# Antibody Fv mutants against a bacterial heavy-metal-associated domain-containing protein

The target is a heavy-metal-associated domain-containing protein from Bacteria.

Target sequence: MTVDIKSKSIMCSGCAQTITKALMGVIGVKSVSVDVPKKTVTVDFDERTTSELVLRTVMIGAGYPPDA

Starting Fv, numbered sequentially along each chain: VH: EVQLVESGGGLIQPGGSLRLSCAASGLTSDLTFMSWVRQAPGKGLEWVSVLSFVGRPNYAGSVKGRFTISRDNSKNTLYLQMNSLRAEDTAVYYCARLDLGTLAAVWGQGTTVTVSS VL: DIQMTQSPSSLSASVGDRVTITCRASQSIYDALNWYQQKPGKAPKLLIYAASKLKSGVPSRFSGSGSGTDFTLTISSLQPEDFATYYCQQFMYYMKLTFGPGTKVDIK

All structures and binding outcomes here come from prediction, and none has been measured.

## Heavy-chain F53→D

The starting design is the first incumbent. Its heavy-chain F53, in CDR-H2, rests against target A22, V58, G61 and A62. With aspartate there, predicted affinity is far lower. The mutant cannot be placed reliably on the target, probably because a short, charged side chain is a poor substitute for a ring on this nonpolar patch.

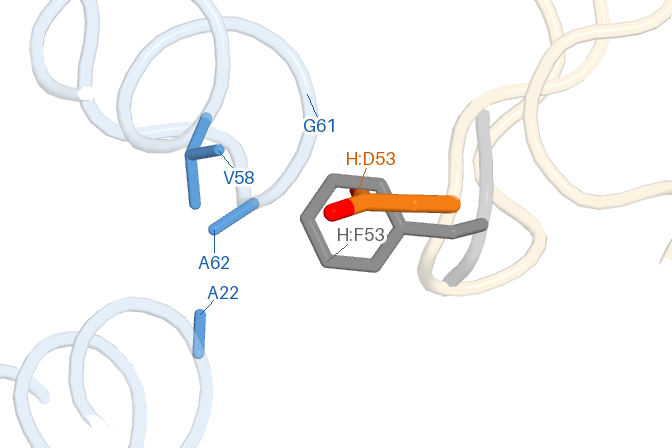
Heavy-chain F53→D is overlaid on the earlier pose, with the old side chain in gray, the new one in orange and target A22, V58, G61 and A62 in blue. Throughout, dashed lines are the polar contacts of just the one model drawn; the description keeps to bonds found in a majority of the models.

## Heavy-chain V54→K

Lysine replaces the neighboring CDR-H2 valine, which contacts target A62. The mutant ranks far worse than the incumbent. No dependable complex emerges, suggesting that a long, charged side chain is hard to accommodate at this small hydrophobic contact.

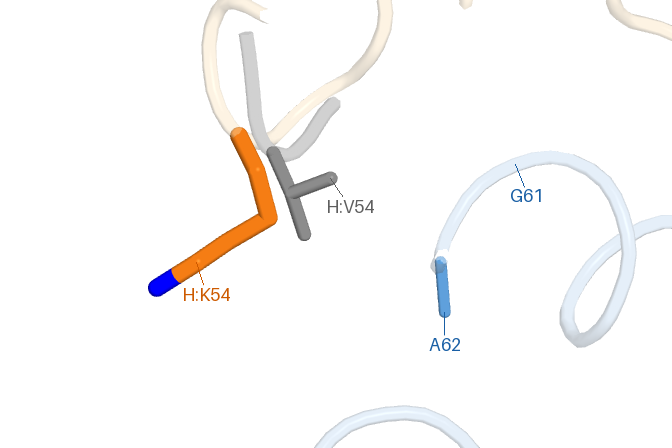
Heavy-chain V54→K is overlaid on the earlier pose beside target G61 and A62.

## Heavy-chain F53→W

This mutation enlarges the ring that covers target A22, V58, G61 and A62. Predicted affinity decreases sharply, and the binding mode becomes uncertain. Since aspartate and tryptophan both fare badly, the site appears to select for the size and shape of phenylalanine as well as its nonpolar character.

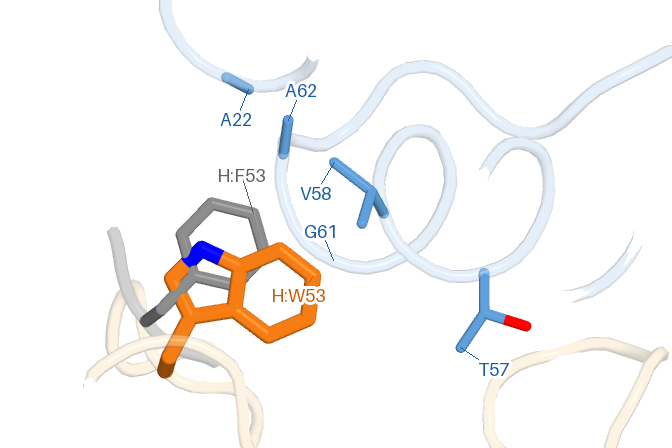
Heavy-chain F53→W is shown with target A22, T57, V58, G61 and A62.

## Heavy-chain R56→Q

Glutamine replaces a CDR-H2 arginine that lies against target loop residue G63. Predicted affinity is essentially unchanged, so the incumbent stays. The glutamine only grazes G63, while heavy-chain L103 gains contact with target T57 and heavy-chain F53 loses target V58. The positive charge seems dispensable here.

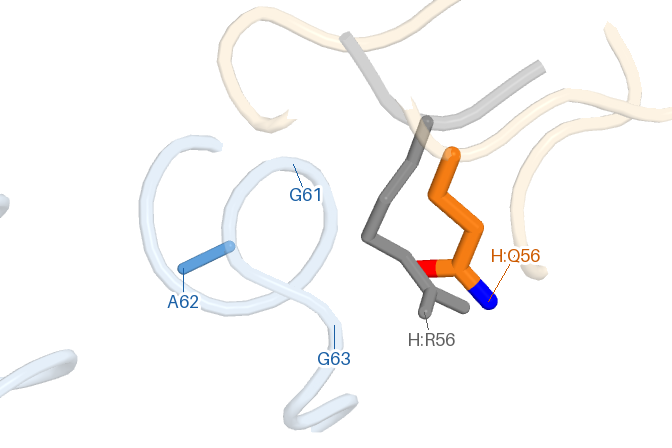
Heavy-chain R56→Q is shown near target G61, A62 and G63.

## Heavy-chain S29→Y

In CDR-H1, a serine with no consistent target contact becomes tyrosine. The mutant outperforms the starting design in silico and becomes the incumbent. The tyrosine has no consistent contact either. Elsewhere, heavy-chain L31 picks up target G25 and light-chain F91 loses target L53. A shift in the loop is possible, but the contacts do not clearly explain the gain.

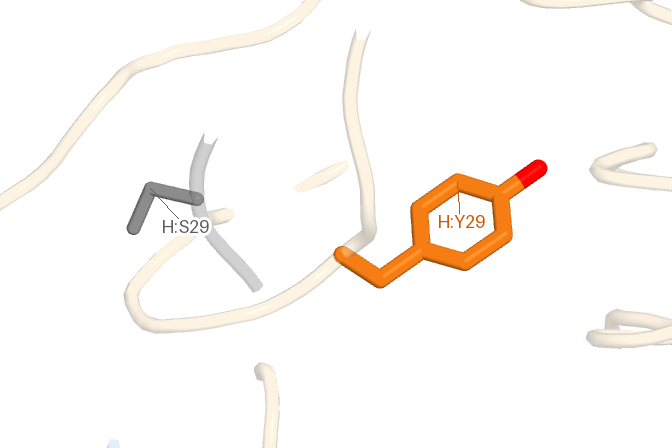
Heavy-chain S29→Y is shown with the old binder overlaid on the new pose and no target residue near enough to draw.

## Light-chain Y30→W

Tryptophan replaces a CDR-L1 tyrosine that only brushes target R56 in the incumbent. Predicted affinity increases, and the mutation is carried forward. The indole lies against target E52 and R56, and heavy-chain L103 adds a contact with target T57. The larger ring plausibly reaches these long helical side chains more easily.

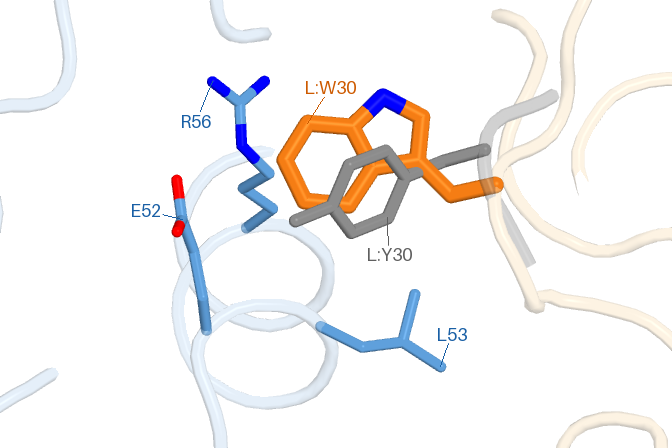
Light-chain Y30→W is shown with target E52, L53 and R56.

## Light-chain D31→G

The next CDR-L1 residue, an aspartate in marginal contact with target L53, loses its side chain. This mutant ranks better and takes over as incumbent. Contact with L53 remains marginal, so new packing does not account for the result. Removing charge and bulk beside a leucine may help, as may the backbone freedom of glycine.

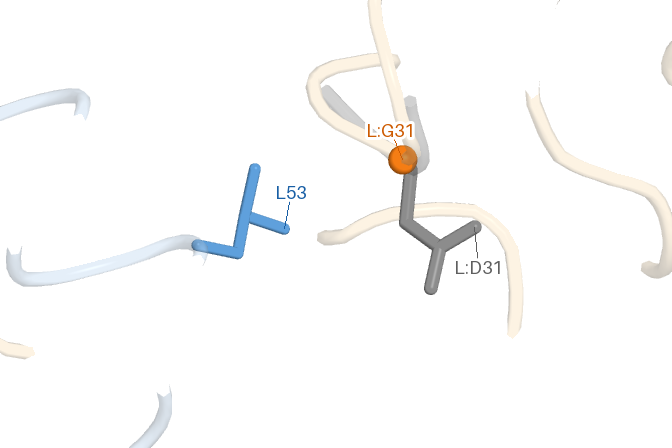
Light-chain D31→G is shown beside target L53.

## Light-chain M92→L

In CDR-L3, the methionine that contacts target I60 becomes leucine. The two designs rank about equally, and methionine is retained. Leucine keeps the I60 contact, as expected when one medium-sized hydrophobic residue stands in for another.

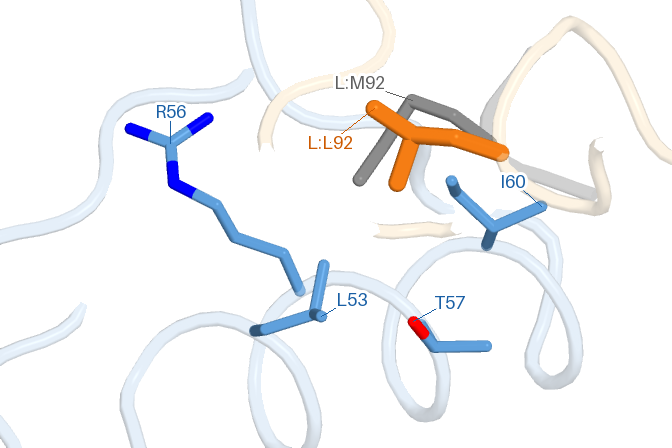
Light-chain M92→L is shown with target L53, R56, T57 and I60.

## Heavy-chain T32→D and light-chain W30→R

Heavy-chain T32, in CDR-H1, has no persistent target contact, whereas light-chain W30 touches target E52 and R56. With both mutated, predicted affinity is higher, and the pair enters the incumbent.

Heavy-chain D32 also lacks a persistent contact. Light-chain R30 loses target E52 and lies against target R56, despite their like charges. Meanwhile, heavy-chain Y29 now hydrogen-bonds to the backbone of target G25 and contacts target I27. This closer CDR-H1 engagement may outweigh any repulsion, but neither mutation can be credited alone.

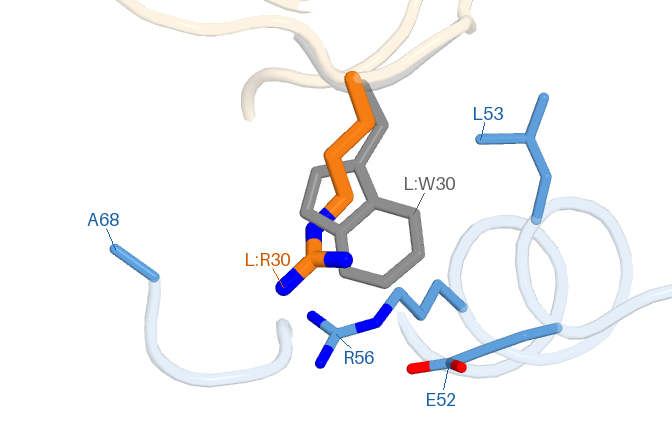
Light-chain W30→R is shown with target E52, L53, R56 and A68.

## Light-chain M92→D

Aspartate replaces the CDR-L3 methionine, which now only skims target L53 and I60. Predicted affinity holds about level, and the incumbent is kept. The aspartate makes just a glancing contact with I60. Tolerance of both leucine and aspartate suggests that this position contributes little to the interface.

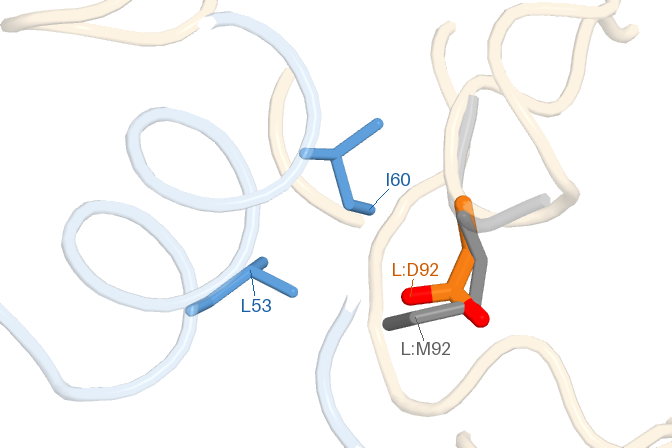
Light-chain M92→D is shown near target L53 and I60.

## Heavy-chain S52→F

Heavy-chain S52, in CDR-H2, sits against target G61 and hydrogen-bonds to its backbone. The phenylalanine mutant underperforms in silico by a wide margin and has no reliable pose. Phenylalanine cannot supply that side-chain hydrogen bond, and its ring probably does not fit where the loop approaches the helix so closely.

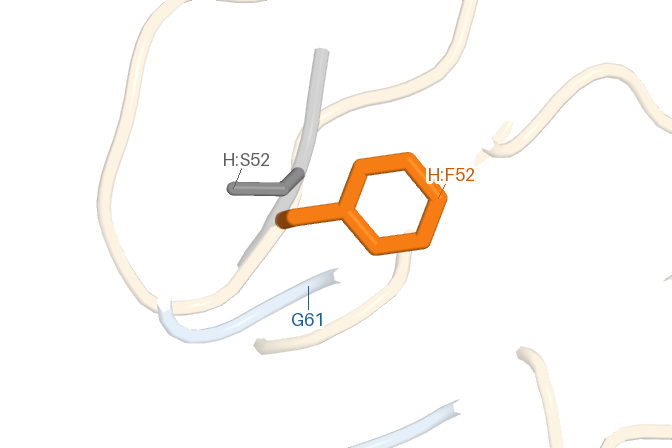
Heavy-chain S52→F is shown beside target G61.

## Heavy-chain S52→Y and L103→Y

Tyrosines replace both the serine bonded to target G61 and the CDR-H3 leucine that covers target L53, V54 and T57. Predicted affinity is much lower than the incumbent's, and the placement of the Fv is uncertain. Crowding at heavy-chain position 52 would agree with the phenylalanine result, although the effects of the two mutations cannot be separated.

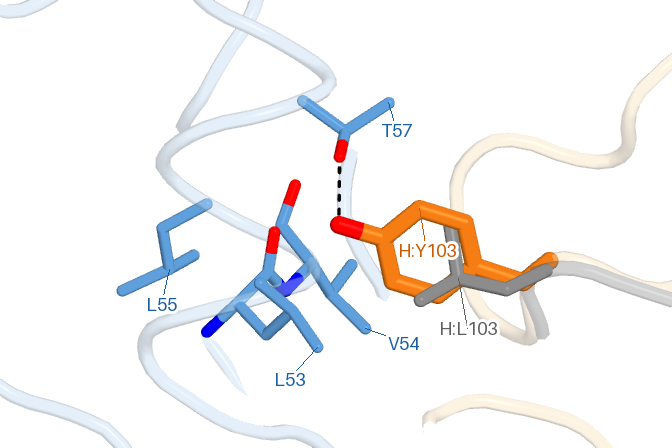
Heavy-chain L103→Y is shown with target L53, V54, L55 and T57.

## Light-chain Y94→M

A CDR-L3 tyrosine resting on target loop residue P65 becomes methionine. The ranking hardly moves, and tyrosine stays. Methionine makes no lasting contact with the target, which implies that the packing of ring against proline is not essential.

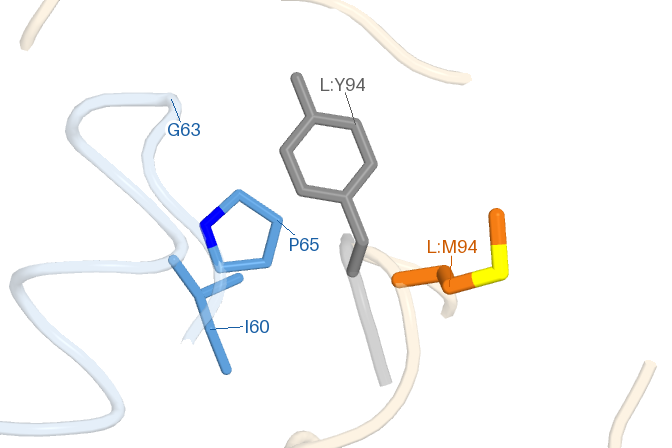
Light-chain Y94→M is shown with target I60, G63 and P65.

## Light-chain G31→W

Tryptophan replaces the CDR-L1 glycine that lightly touches target L53. Predicted affinity decreases steeply, even though the indole now packs against that leucine. The added contact may come at the cost of crowding or loop strain. Glycine's advantage over both aspartate and tryptophan points to a need for small size or flexibility.

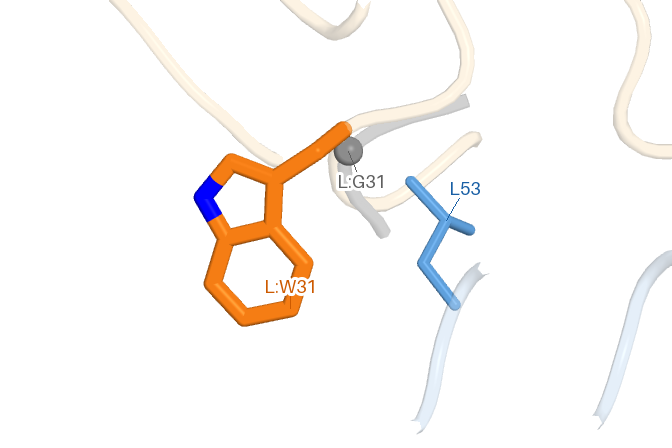
Light-chain G31→W is shown beside target L53.

## Heavy-chain Y29→R and light-chain M95→V

Heavy-chain Y29 hydrogen-bonds to target G25 and contacts target I27, while light-chain M95, in CDR-L3, grazes target I60. The double mutant ranks far below the incumbent. Arginine preserves both of the tyrosine's interactions, but valine has no stable contact, and heavy-chain L31 loses target V58. That lost packing may contribute, though either mutation could be responsible.

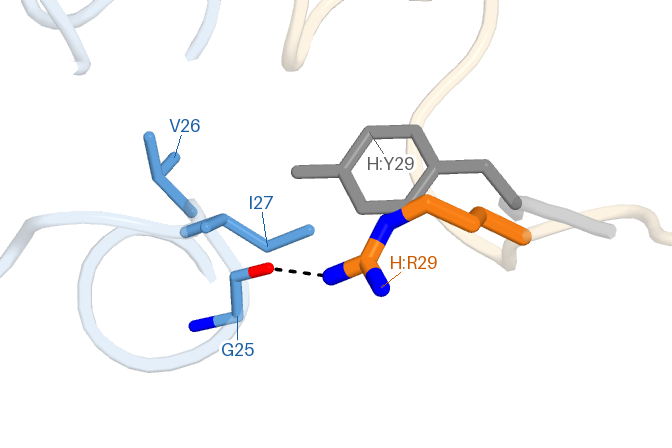
Heavy-chain Y29→R is shown with target G25, V26 and I27.

## Heavy-chain L103→V

This mutation shortens the CDR-H3 side chain that spans target L53, V54 and T57. The result is a large decrease in predicted affinity. The valine retains only a faint contact with target V54, and heavy-chain L31 again loses target V58. Hydrophobicity alone seems insufficient without the reach and shape of leucine.

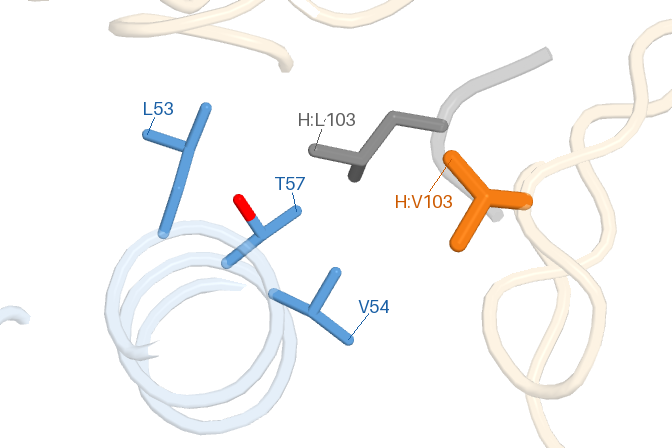
Heavy-chain L103→V is shown with target L53, V54 and T57.

## Final design and target preferences

The best design carries heavy-chain S29→Y and T32→D with light-chain Y30→R and D31→G. Its predicted affinity is far higher than that of the starting Fv, and its interface is modelled with confidence.

Final Fv: VH: EVQLVESGGGLIQPGGSLRLSCAASGLTYDLDFMSWVRQAPGKGLEWVSVLSFVGRPNYAGSVKGRFTISRDNSKNTLYLQMNSLRAEDTAVYYCARLDLGTLAAVWGQGTTVTVSS VL: DIQMTQSPSSLSASVGDRVTITCRASQSIRGALNWYQQKPGKAPKLLIYAASKLKSGVPSRFSGSGSGTDFTLTISSLQPEDFATYYCQQFMYYMKLTFGPGTKVDIK

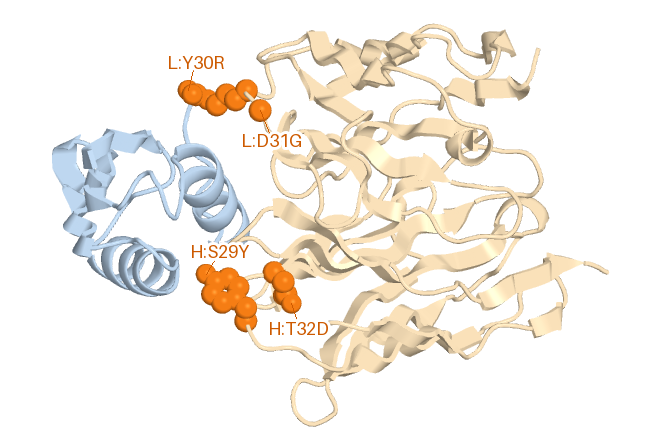
The final complex is shown with the target in pale blue, the binder in pale orange and the side chains that differ from the start as orange spheres.

The predictions favor closely fitted, mostly nonpolar side chains along the target helix from E52 to A62. In the heavy chain, this means a small hydrogen-bonding serine at 52 against target G61, phenylalanine at 53 over the adjoining nonpolar patch, a compact valine at 54, and leucine at 103 across target L53, V54 and T57. Heavy-chain L31, F33 and L100 and light-chain F91 also line this helix, but their preferences are untested.

Around that core, the predictions favor heavy-chain Y29 near target G25 and I27, and glycine at light-chain 31. At light-chain 30, tryptophan ranks above tyrosine, while arginine is supported only together with heavy-chain D32. Heavy-chain 56 and light-chain 92 and 94 tolerate the substitutions tried.

The models disfavor charge at heavy-chain 53 or 54, extra bulk at heavy-chain 52 or 53 or light-chain 31, and a shorter side chain at heavy-chain 103.